Q: The target is a DUF503 domain-containing protein from an Armatimonadota bacterium.

Target sequence: MRPLPGRLLSRPVATVGVLELTFRLEGCRSLKAKRQVLRSLIDRLRHRYEVSVAELEHQDAWDLTTIGVAVISANATLVRRMLDDLVDYADGSTDAELIEVHTELFGAGD

Starting nanobody, numbered sequentially: QVQLVETGGGLVQPGGSLRLSCTASGFDLSIGFTTWYRQAPGKQRELVAVILSRGNRTNYTDSVRGRFTISRDNTKNMVYLQMNSLKPEDTAVYYCNVVGGSSWGQGTQVTVSS

The two are predicted to dock like this:
């Protein structure tokens, strides 16, 4: 049963988390090779997690990429755990060097 | 809302050691990852190390691998960065950050002087 509108909720029931990961692809020498690595990682993230994911920056560079991920969940603690899992999985799924991690959490009314 | 405090910096000779500490008020460091960054004058802030909440998963930027060790003490709600074999190029202000942290602390100055 859904809560009644208005006065039953004092804060949002959902939290949005944003994660940006920047990797250096040591030894990568073409955009074709980069796209293969990147597509594989993005596809695995999408299938493993309920997330939106895309390359955000460095599309013209063959040795650098910034991947963005957005997640939504019922509470902030769960979002934090999901972001931890995402970083762990992404970092462990590639030989590329993680050089930057950026996160933000959003909730309505906060 | 998250208040991060970095301590343990100082002046040290090349080859020396320091241990940095990160504490957080209003935030449970056992949930989610914690990162250390550093920023030298005139340079961009760079990632140094990350510790993930699962298992003993850690990672380091190549320039510090084998010399620095990130660790976590969940009973004290603290994260540490043990820095050994310090070099002049490690001179910087060091900052910790956490999942969902949008603000940086004051940092702690590390100066390696030859």
């Amino acid at each position: 049963m859904r809560p009644l509108p208005g006065r039953l909720l004092s804060r949002p029931v959902a939290t949005v988390g944003v994660l940006e990961l920047t990797f250096r692809l040591e030894g990568c020498r073409s955009l074709k090779a980069k796209r293969q690595v990147l597509r594989s990682l993005i596809d695995r993230l999408r299938h493993r997690y309920e997330v939106s994911v895309a390359e955000l920056e460095h599309q013209d560079a063959w040795d650098l990429t910034t991947i963005g991920v957005a997640v939504i969940s019922a509470n902030a603690t769960l979002v934090r755990r999901m972001l931890d899992d995402l970083v762990d999985y992404a970092d462990g799924s590639t030989d590329a060097e993680l050089i930057e991690v950026h996160t933000e959490l959003f909730g309505a009314g906060d | 809302q998250v208040q991060l405090v970095e301590t343990g910096g100082g002046l040290v000779q090349p080859g020396g050691s320091l241990r940095l500490s990160c504490t957080a008020s209003g935030f449970d460091l056992s949930i989610g990852f914690t990162t250390w960054y550093r920023q030298a004058p005139g340079k961009q802030r760079e990632l140094v190390a990350v510790i993930l909440s699962r298992g003993n998963r850690t990672n380091y930027t190549d320039s510090v691998r084998g010399r620095f060790t990130i660790s976590r003490d969940n009973t004290k709600n603290m994260v540490y960065l043990q820095m050994n074999s310090l070099k002049p190029e490690d001179t910087a202000v060091y900052y910790c950050n956490v999942v969902g942290g949008s603000s940086w602390g004051q940092g702690t100055q590390v100066t390696v002087s030859s």

All structures and outcomes here are computed predictions, untested by experiment.

The first mutant pairs Gly32Arg and Val99Ile in the nanobody's CDR1 and CDR3. Gly32 grazes the target's Arg80 and Asp84, while Val99 rests against its Arg80 and Leu83. Is this predicted to improve on the start?

A: No, it is a large step backward, with no reliable bound pose. Either larger side chain might crowd the target's helix. The start remains the working design.

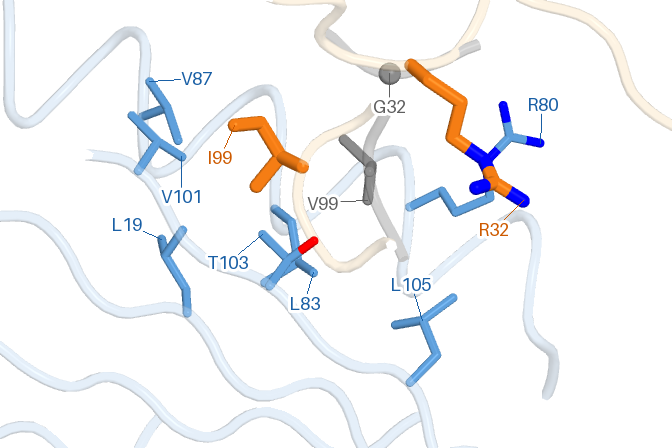
Gly32Arg and Val99Ile near the target's Arg80 and Leu83, with old side chains gray, new ones orange and target residues blue. Only one of the repeated predictions is pictured each time, with dashes for its possible hydrogen bonds; the description keeps to bonds found in a majority of the models.

Q: Ile31 in CDR1 lies against the target's Thr77 and Arg80. Is Ile31Tyr predicted to be the better binder?

A: No, far worse, and the model cannot place it confidently. An aromatic ring may be too bulky here.

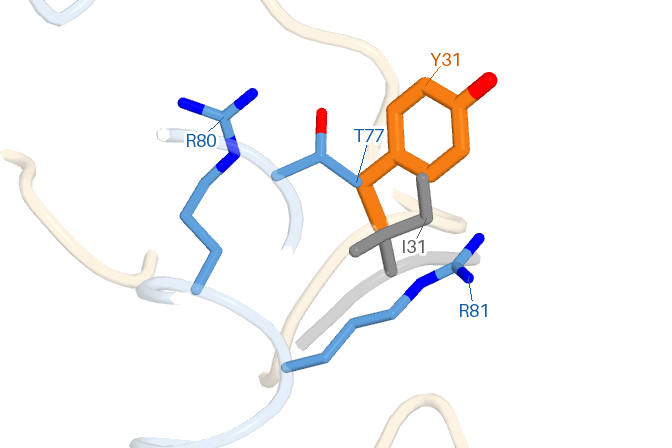
Ile31Tyr beside the target's Thr77, Arg80 and Arg81.

Q: In CDR2, Leu52 covers the target's Asp84, Val87 and Asp88, and Arg54 forms a salt bridge with its Asp85. Characterise the outcome of Leu52Gly with Arg54Leu.

A: Predicted binding is badly impaired, with no dependable pose. The swaps remove a packing side chain and a charge pair together, so their effects cannot be separated.

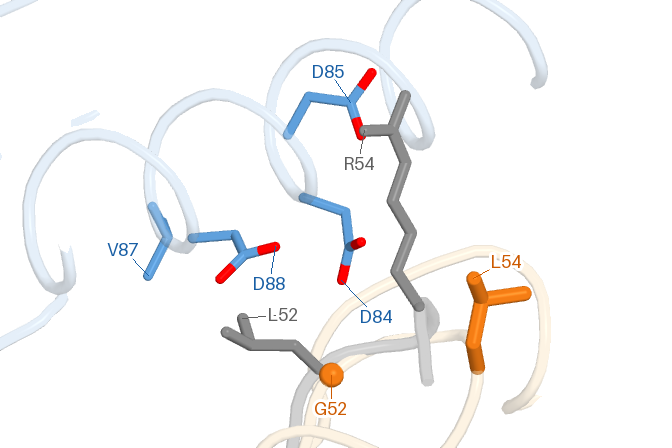
Leu52Gly and Arg54Leu near the target's Asp84, Asp85, Val87 and Asp88.

Q: Arg57 in CDR2 leans on the target's Asp88 and forms salt bridges with it and Asp91. What's the likely effect of Arg57Ser?

A: A large predicted loss, leaving the pose uncertain. Serine has neither the reach nor the positive charge that these carboxylates seem to need.

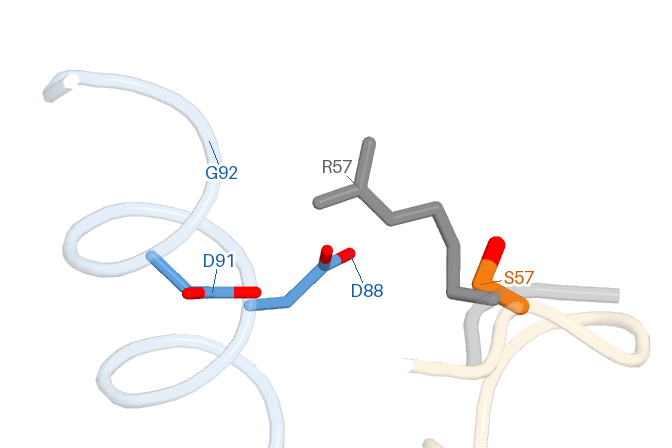
Arg57Ser near the target's Asp88 and Asp91.

Q: Is Ile31Gly, removing the side chain that meets the target's Thr77 and Arg80, expected to keep, gain or lose binding?

A: It is expected to lose a great deal, and no convincing complex emerges. Glycine may loosen the loop as well as removing packing. With tyrosine also faring poorly, a medium size seems preferable.

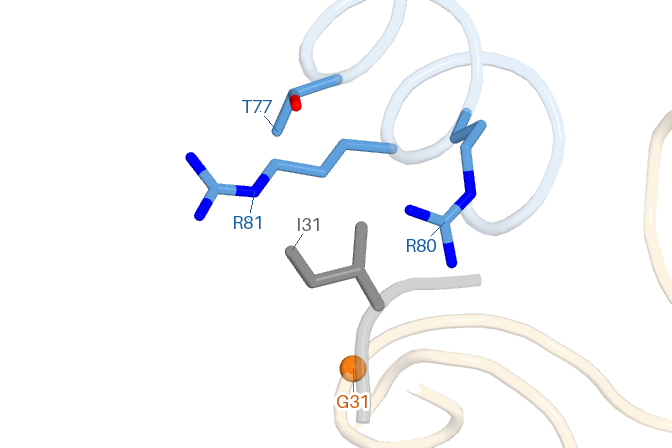
Ile31Gly beside the target's Thr77, Arg80 and Arg81.

Q: The backbone of Gly100 in CDR3 hydrogen-bonds to the target's Thr103. Is Gly100Leu predicted to bind more tightly?

A: No, much more weakly, without a settled pose. Leucine may lack room, or disfavor a backbone shape that glycine adopts easily.

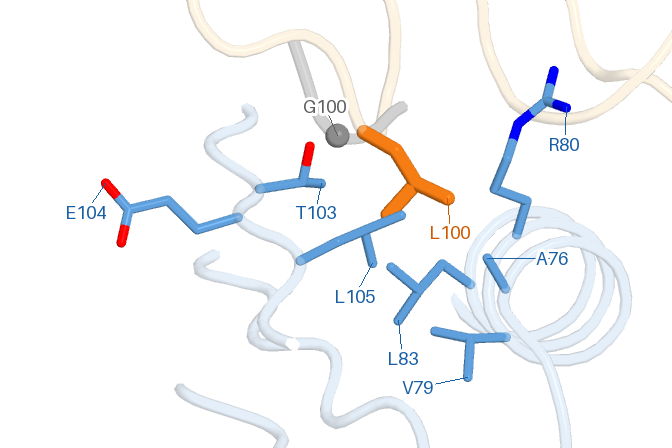
Gly100Leu near the target's Arg80, Thr103 and Leu105.

Q: Ser53 in CDR2 hydrogen-bonds to the target's Asp84 through both backbone and side chain. Is Ser53Asp a predicted improvement?

A: No, a major setback, with no trustworthy pose. Replacing a hydrogen-bond donor with a negative charge probably repels that aspartate.

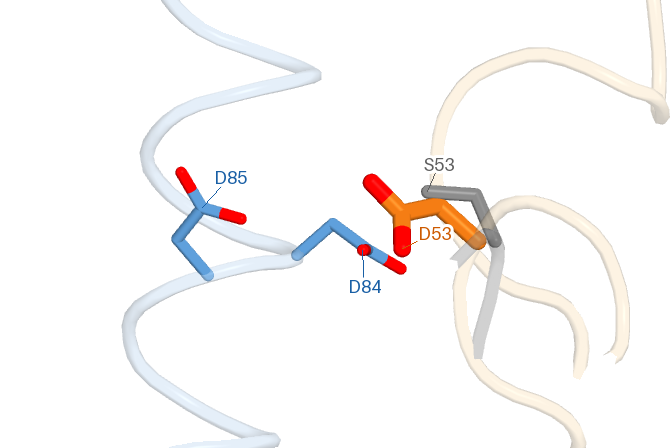
Ser53Asp beside the target's Asp84 and Asp85.

Q: Phe33 in CDR1 contacts the target's Leu83, Asp84, Val87, Val101 and Thr103, with a backbone hydrogen bond to Asp84. Val98 in CDR3 only brushes that Thr103. Is Phe33Leu with Val98Leu predicted to bind better?

A: No, far worse, and its placement is unresolved. The ring bridges the target's helix and strand, so its loss is a plausible cause, though Val98Leu may contribute.

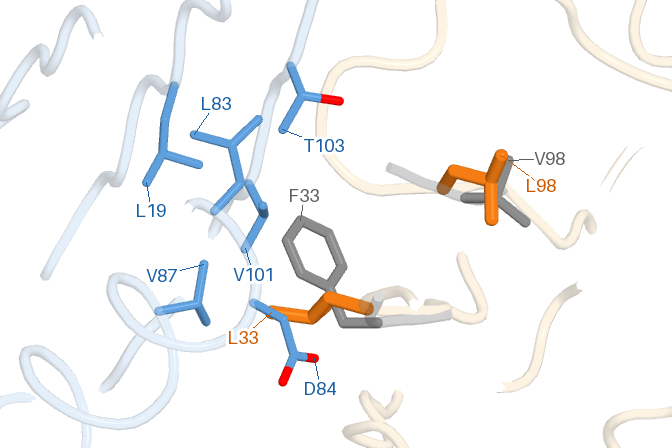
Phe33Leu and Val98Leu near the target's Leu83, Val87, Val101 and Thr103.

Q: Asn59 in CDR2 hydrogen-bonds to the target's Asp91, and Val98 skims its Thr103. Characterise the outcome of Asn59Ile with Val98Ser.

A: Predicted binding is greatly improved, and this becomes the working design. Ile59 packs against the target's Asp91 and Leu98, while Ser98 makes no lasting contact. The binder's Ile31 leaves the target's Thr77, and its Thr61 loses a hydrogen bond to the target's Glu97. New nonpolar packing may outweigh these losses, but neither swap is tested alone.

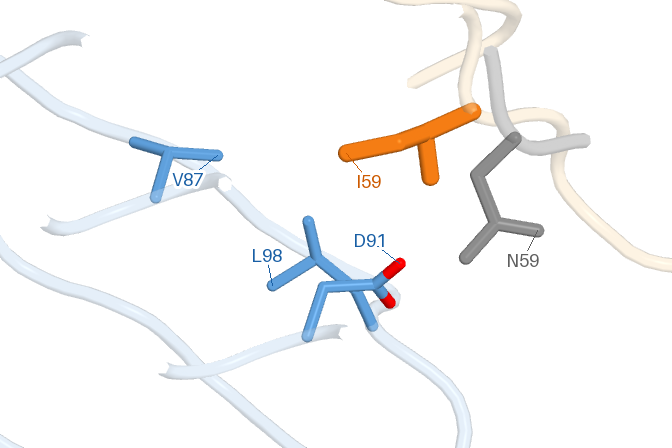
Asn59Ile near the target's Val87, Asp91 and Leu98.

Q: Arg57 now packs and pairs with the target's Asp88, while Gly100 lightly touches its Arg80 and Leu105. What's the likely effect of Arg57Ser with Gly100Phe?

A: A steep predicted loss, with no credible pose. Arg57Ser already fares badly alone, and phenylalanine may add crowding.

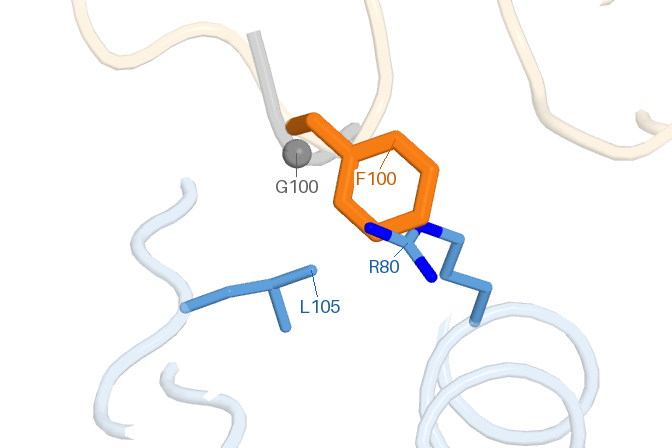
Gly100Phe near the target's Arg80 and Leu105.

Q: Ile31 rests on the target's Arg80, and Phe33 still spans its helix and strand. Is Ile31Val with Phe33Leu expected to keep, gain or lose binding?

A: It is expected to lose binding. Val31 packs against the target's Arg80 and adds a backbone hydrogen bond to it. Leu33 keeps the target's Val101 and Thr103 but loses Leu83, Asp84 and Val87. Elsewhere, the binder's Arg54 and Thr61 gain contacts, while its Val99 leaves Arg80. Leucine seems too small to bridge the site, although the valine could share responsibility.

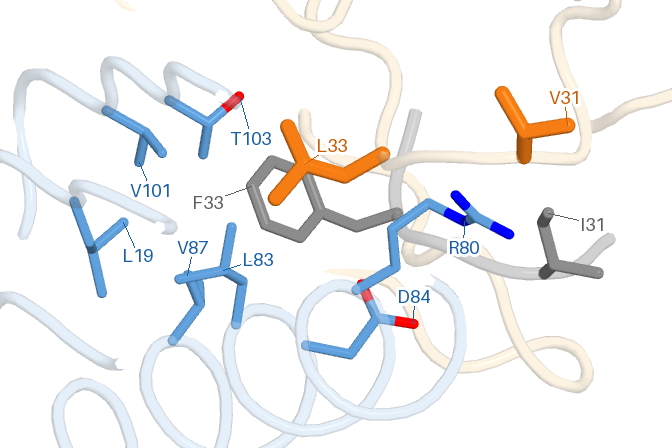
Ile31Val and Phe33Leu near the target's Arg80, Leu83, Val87 and Val101.

Q: Ser53 bonds to the target's Asp84, and Gly100 grazes its Arg80 and Leu105. Is Ser53Thr with Gly100Pro predicted to bind more tightly?

A: No, far more weakly, with no clear docking position. Threonine keeps the hydroxyl but adds a methyl, and proline restricts the backbone. Either could spoil the fit.

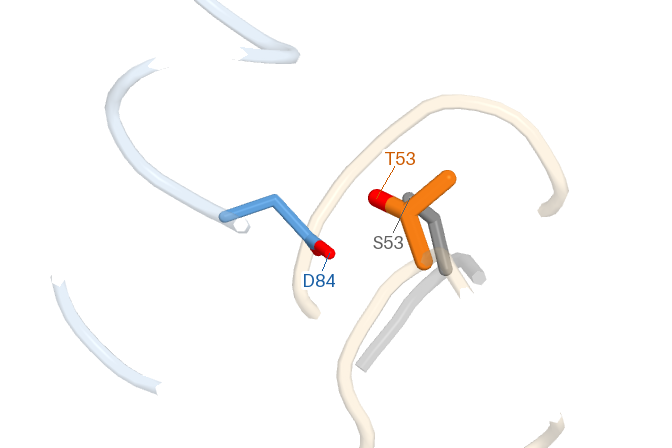
Ser53Thr beside the target's Asp84.

Q: Ser53Ile and Arg57Leu replace the partners of the target's Asp84 and Asp88. Is this mutant a predicted improvement?

A: No, a long step backward, and no firm pose appears. Nonpolar side chains can supply neither the hydrogen bond nor the salt bridge, which probably leaves those carboxylates unsatisfied.

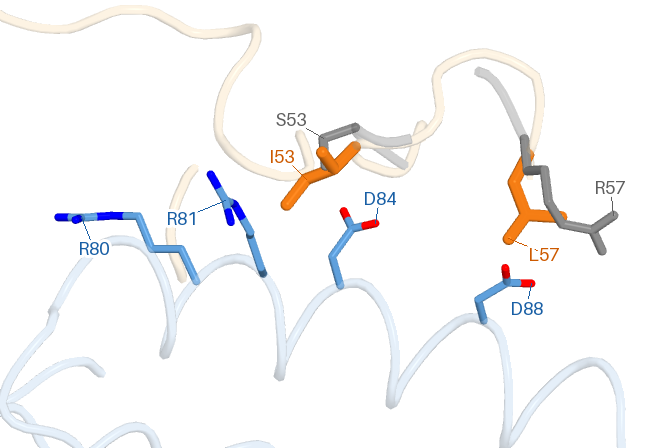
Ser53Ile and Arg57Leu near the target's Asp84 and Asp88.

Q: Arg57Val alone changes the residue paired with the target's Asp88. Is it predicted to be the better binder?

A: No, much worse, with its pose in doubt. Both serine and valine fare poorly as single swaps, suggesting that arginine's length, charge or both matter.

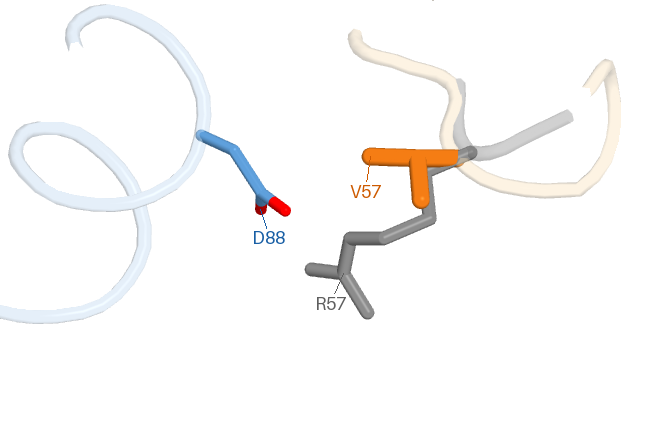
Arg57Val beside the target's Asp88.

Q: Val99 now sits against the target's Arg80 and Leu105. Characterise the outcome of Val99Pro.

A: Predicted binding is improved, and the swap joins the working design. Pro99 packs against the target's Leu83 and Thr103, and its backbone hydrogen-bonds to Arg80. The binder's Asp28 also gains a backbone bond to Arg80, and its Ile31 returns to the target's Thr77. The compact, rigid ring may hold CDR3 in a favorable shape.

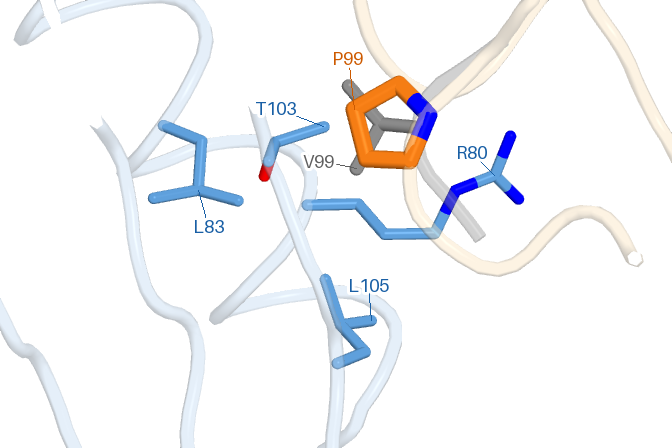
Val99Pro among the target's Arg80, Leu83, Thr103 and Leu105.

Q: Leu52 covers the target's Asp84, Val87 and Asp88, and Pro99 meets its Arg80, Leu83 and Thr103. What's the likely effect of Leu52Gly with Pro99Asn?

A: A heavy predicted loss, with no reliable complex. Both swaps remove nonpolar packing and free the backbone, so either could be responsible.

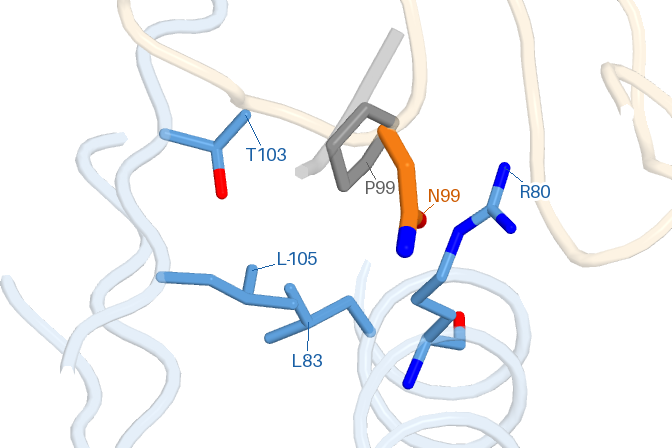
Pro99Asn near the target's Arg80, Leu83 and Thr103.

Q: Ile31 contacts the target's Thr77 and Arg80, and Arg54 pairs with its Asp85. Is Ile31Leu with Arg54Ser expected to keep, gain or lose binding?

A: It is expected to gain binding, and both swaps enter the working design. Leu31 only brushes the target's Thr77, Arg80 and Arg81, and Ser54 has no persistent partner. The binder's Leu47 gains packing against the target's Leu98, while its Phe33 loses touch with the target's Leu19. These contacts do not explain the gain, but the Asp85 salt bridge appears dispensable.

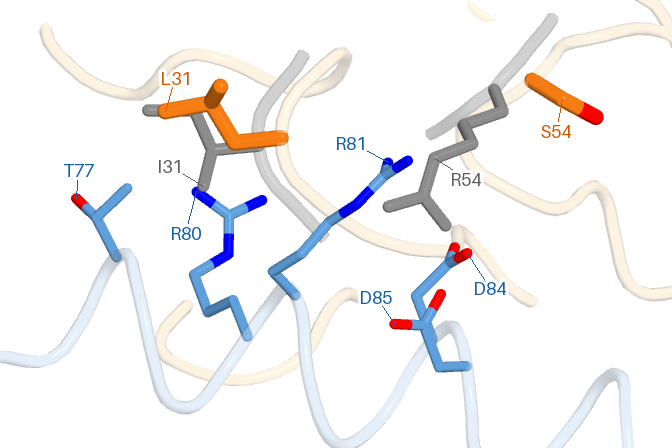
Ile31Leu and Arg54Ser near the target's Thr77, Arg80, Arg81 and Asp85.

Q: Leu52 still lies across the target's Asp84, Val87 and Asp88, and Gly100 just reaches its Leu105. Is Leu52Ile with Gly100Trp predicted to bind more tightly?

A: No, far more weakly. Ile52 keeps Val87 and Asp88 but loses Asp84, and Trp100 presses against the target's Arg80 and Leu105. The binder's Arg57 gains packing on Asp88, but its Phe27, Asp28 and Ser98 all lose hold of Arg80. Tryptophan may displace those partners, though its effect is not isolated.

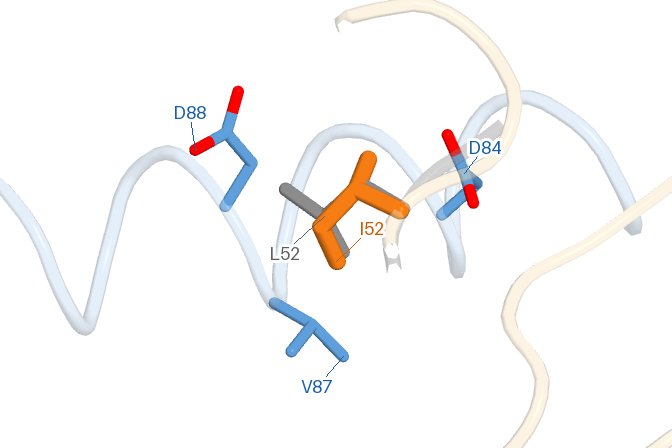
Leu52Ile beside the target's Asp84, Val87 and Asp88.

Q: From the same contacts, is Leu52Met with Gly100Leu a predicted improvement?

A: No, a large step backward. Met52 retains leucine's partners, and Leu100 packs against the target's Arg80. The binder's Phe27 and Asp28 again lose Arg80, and its Arg57 loses the salt bridge to the target's Asp91. Gly100Leu also fares poorly alone in the starting design, making it the likelier cause.

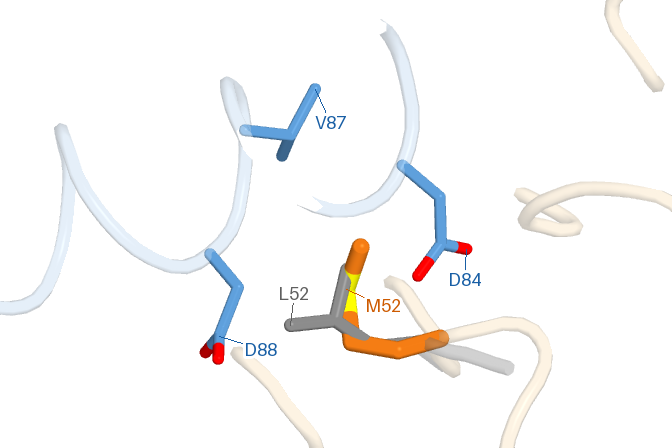
Leu52Met beside the target's Asp84, Val87 and Asp88.

Q: Which design is best overall?

A: The working design with Ile31Leu, Arg54Ser, Asn59Ile, Val98Ser and Val99Pro. It is predicted to bind far better than the start, with a confidently modelled interface.

Final sequence: QVQLVETGGGLVQPGGSLRLSCTASGFDLSLGFTTWYRQAPGKQRELVAVILSSGNRTIYTDSVRGRFTISRDNTKNMVYLQMNSLKPEDTAVYYCNSPGGSSWGQGTQVTVSS

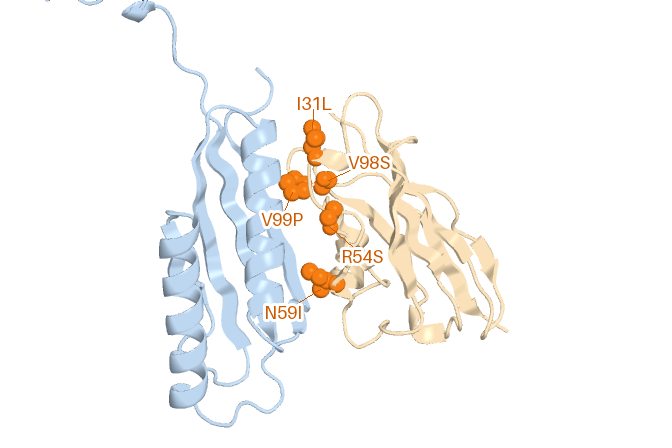
The final complex, with the target pale blue, the binder pale orange and side chains that differ from the start as orange spheres.

Q: What does this target want from a binder?

A: The predictions favor nonpolar packing between its helix and neighboring strands: the binder's Phe33 across Leu83, Val87 and Val101, its Leu52 over Val87, and its Ile59 against Leu98. The framework adds Leu47 against the target's Leu98 and Ile99, and Tyr37 bonded to the backbone of its Val101.

The helix's aspartates favor polar partners, with a small donor, Ser53, for Asp84 and a long positive side chain, Arg57, for Asp88 and Asp91. The target's Arg80 is best surrounded by the binder's Phe27, Asp28, Ser98 and rigid Pro99, with glycine kept at binder position 100. Position 31 seems to suit a medium aliphatic side chain, and position 54 needs no charge.

The predictions argue against bulk at binder position 100, tyrosine or glycine at 31, negative charge at 53 and short, uncharged residues at 57. Shrinking Phe33 or Leu52 also looks unfavorable, though that evidence comes only from paired swaps.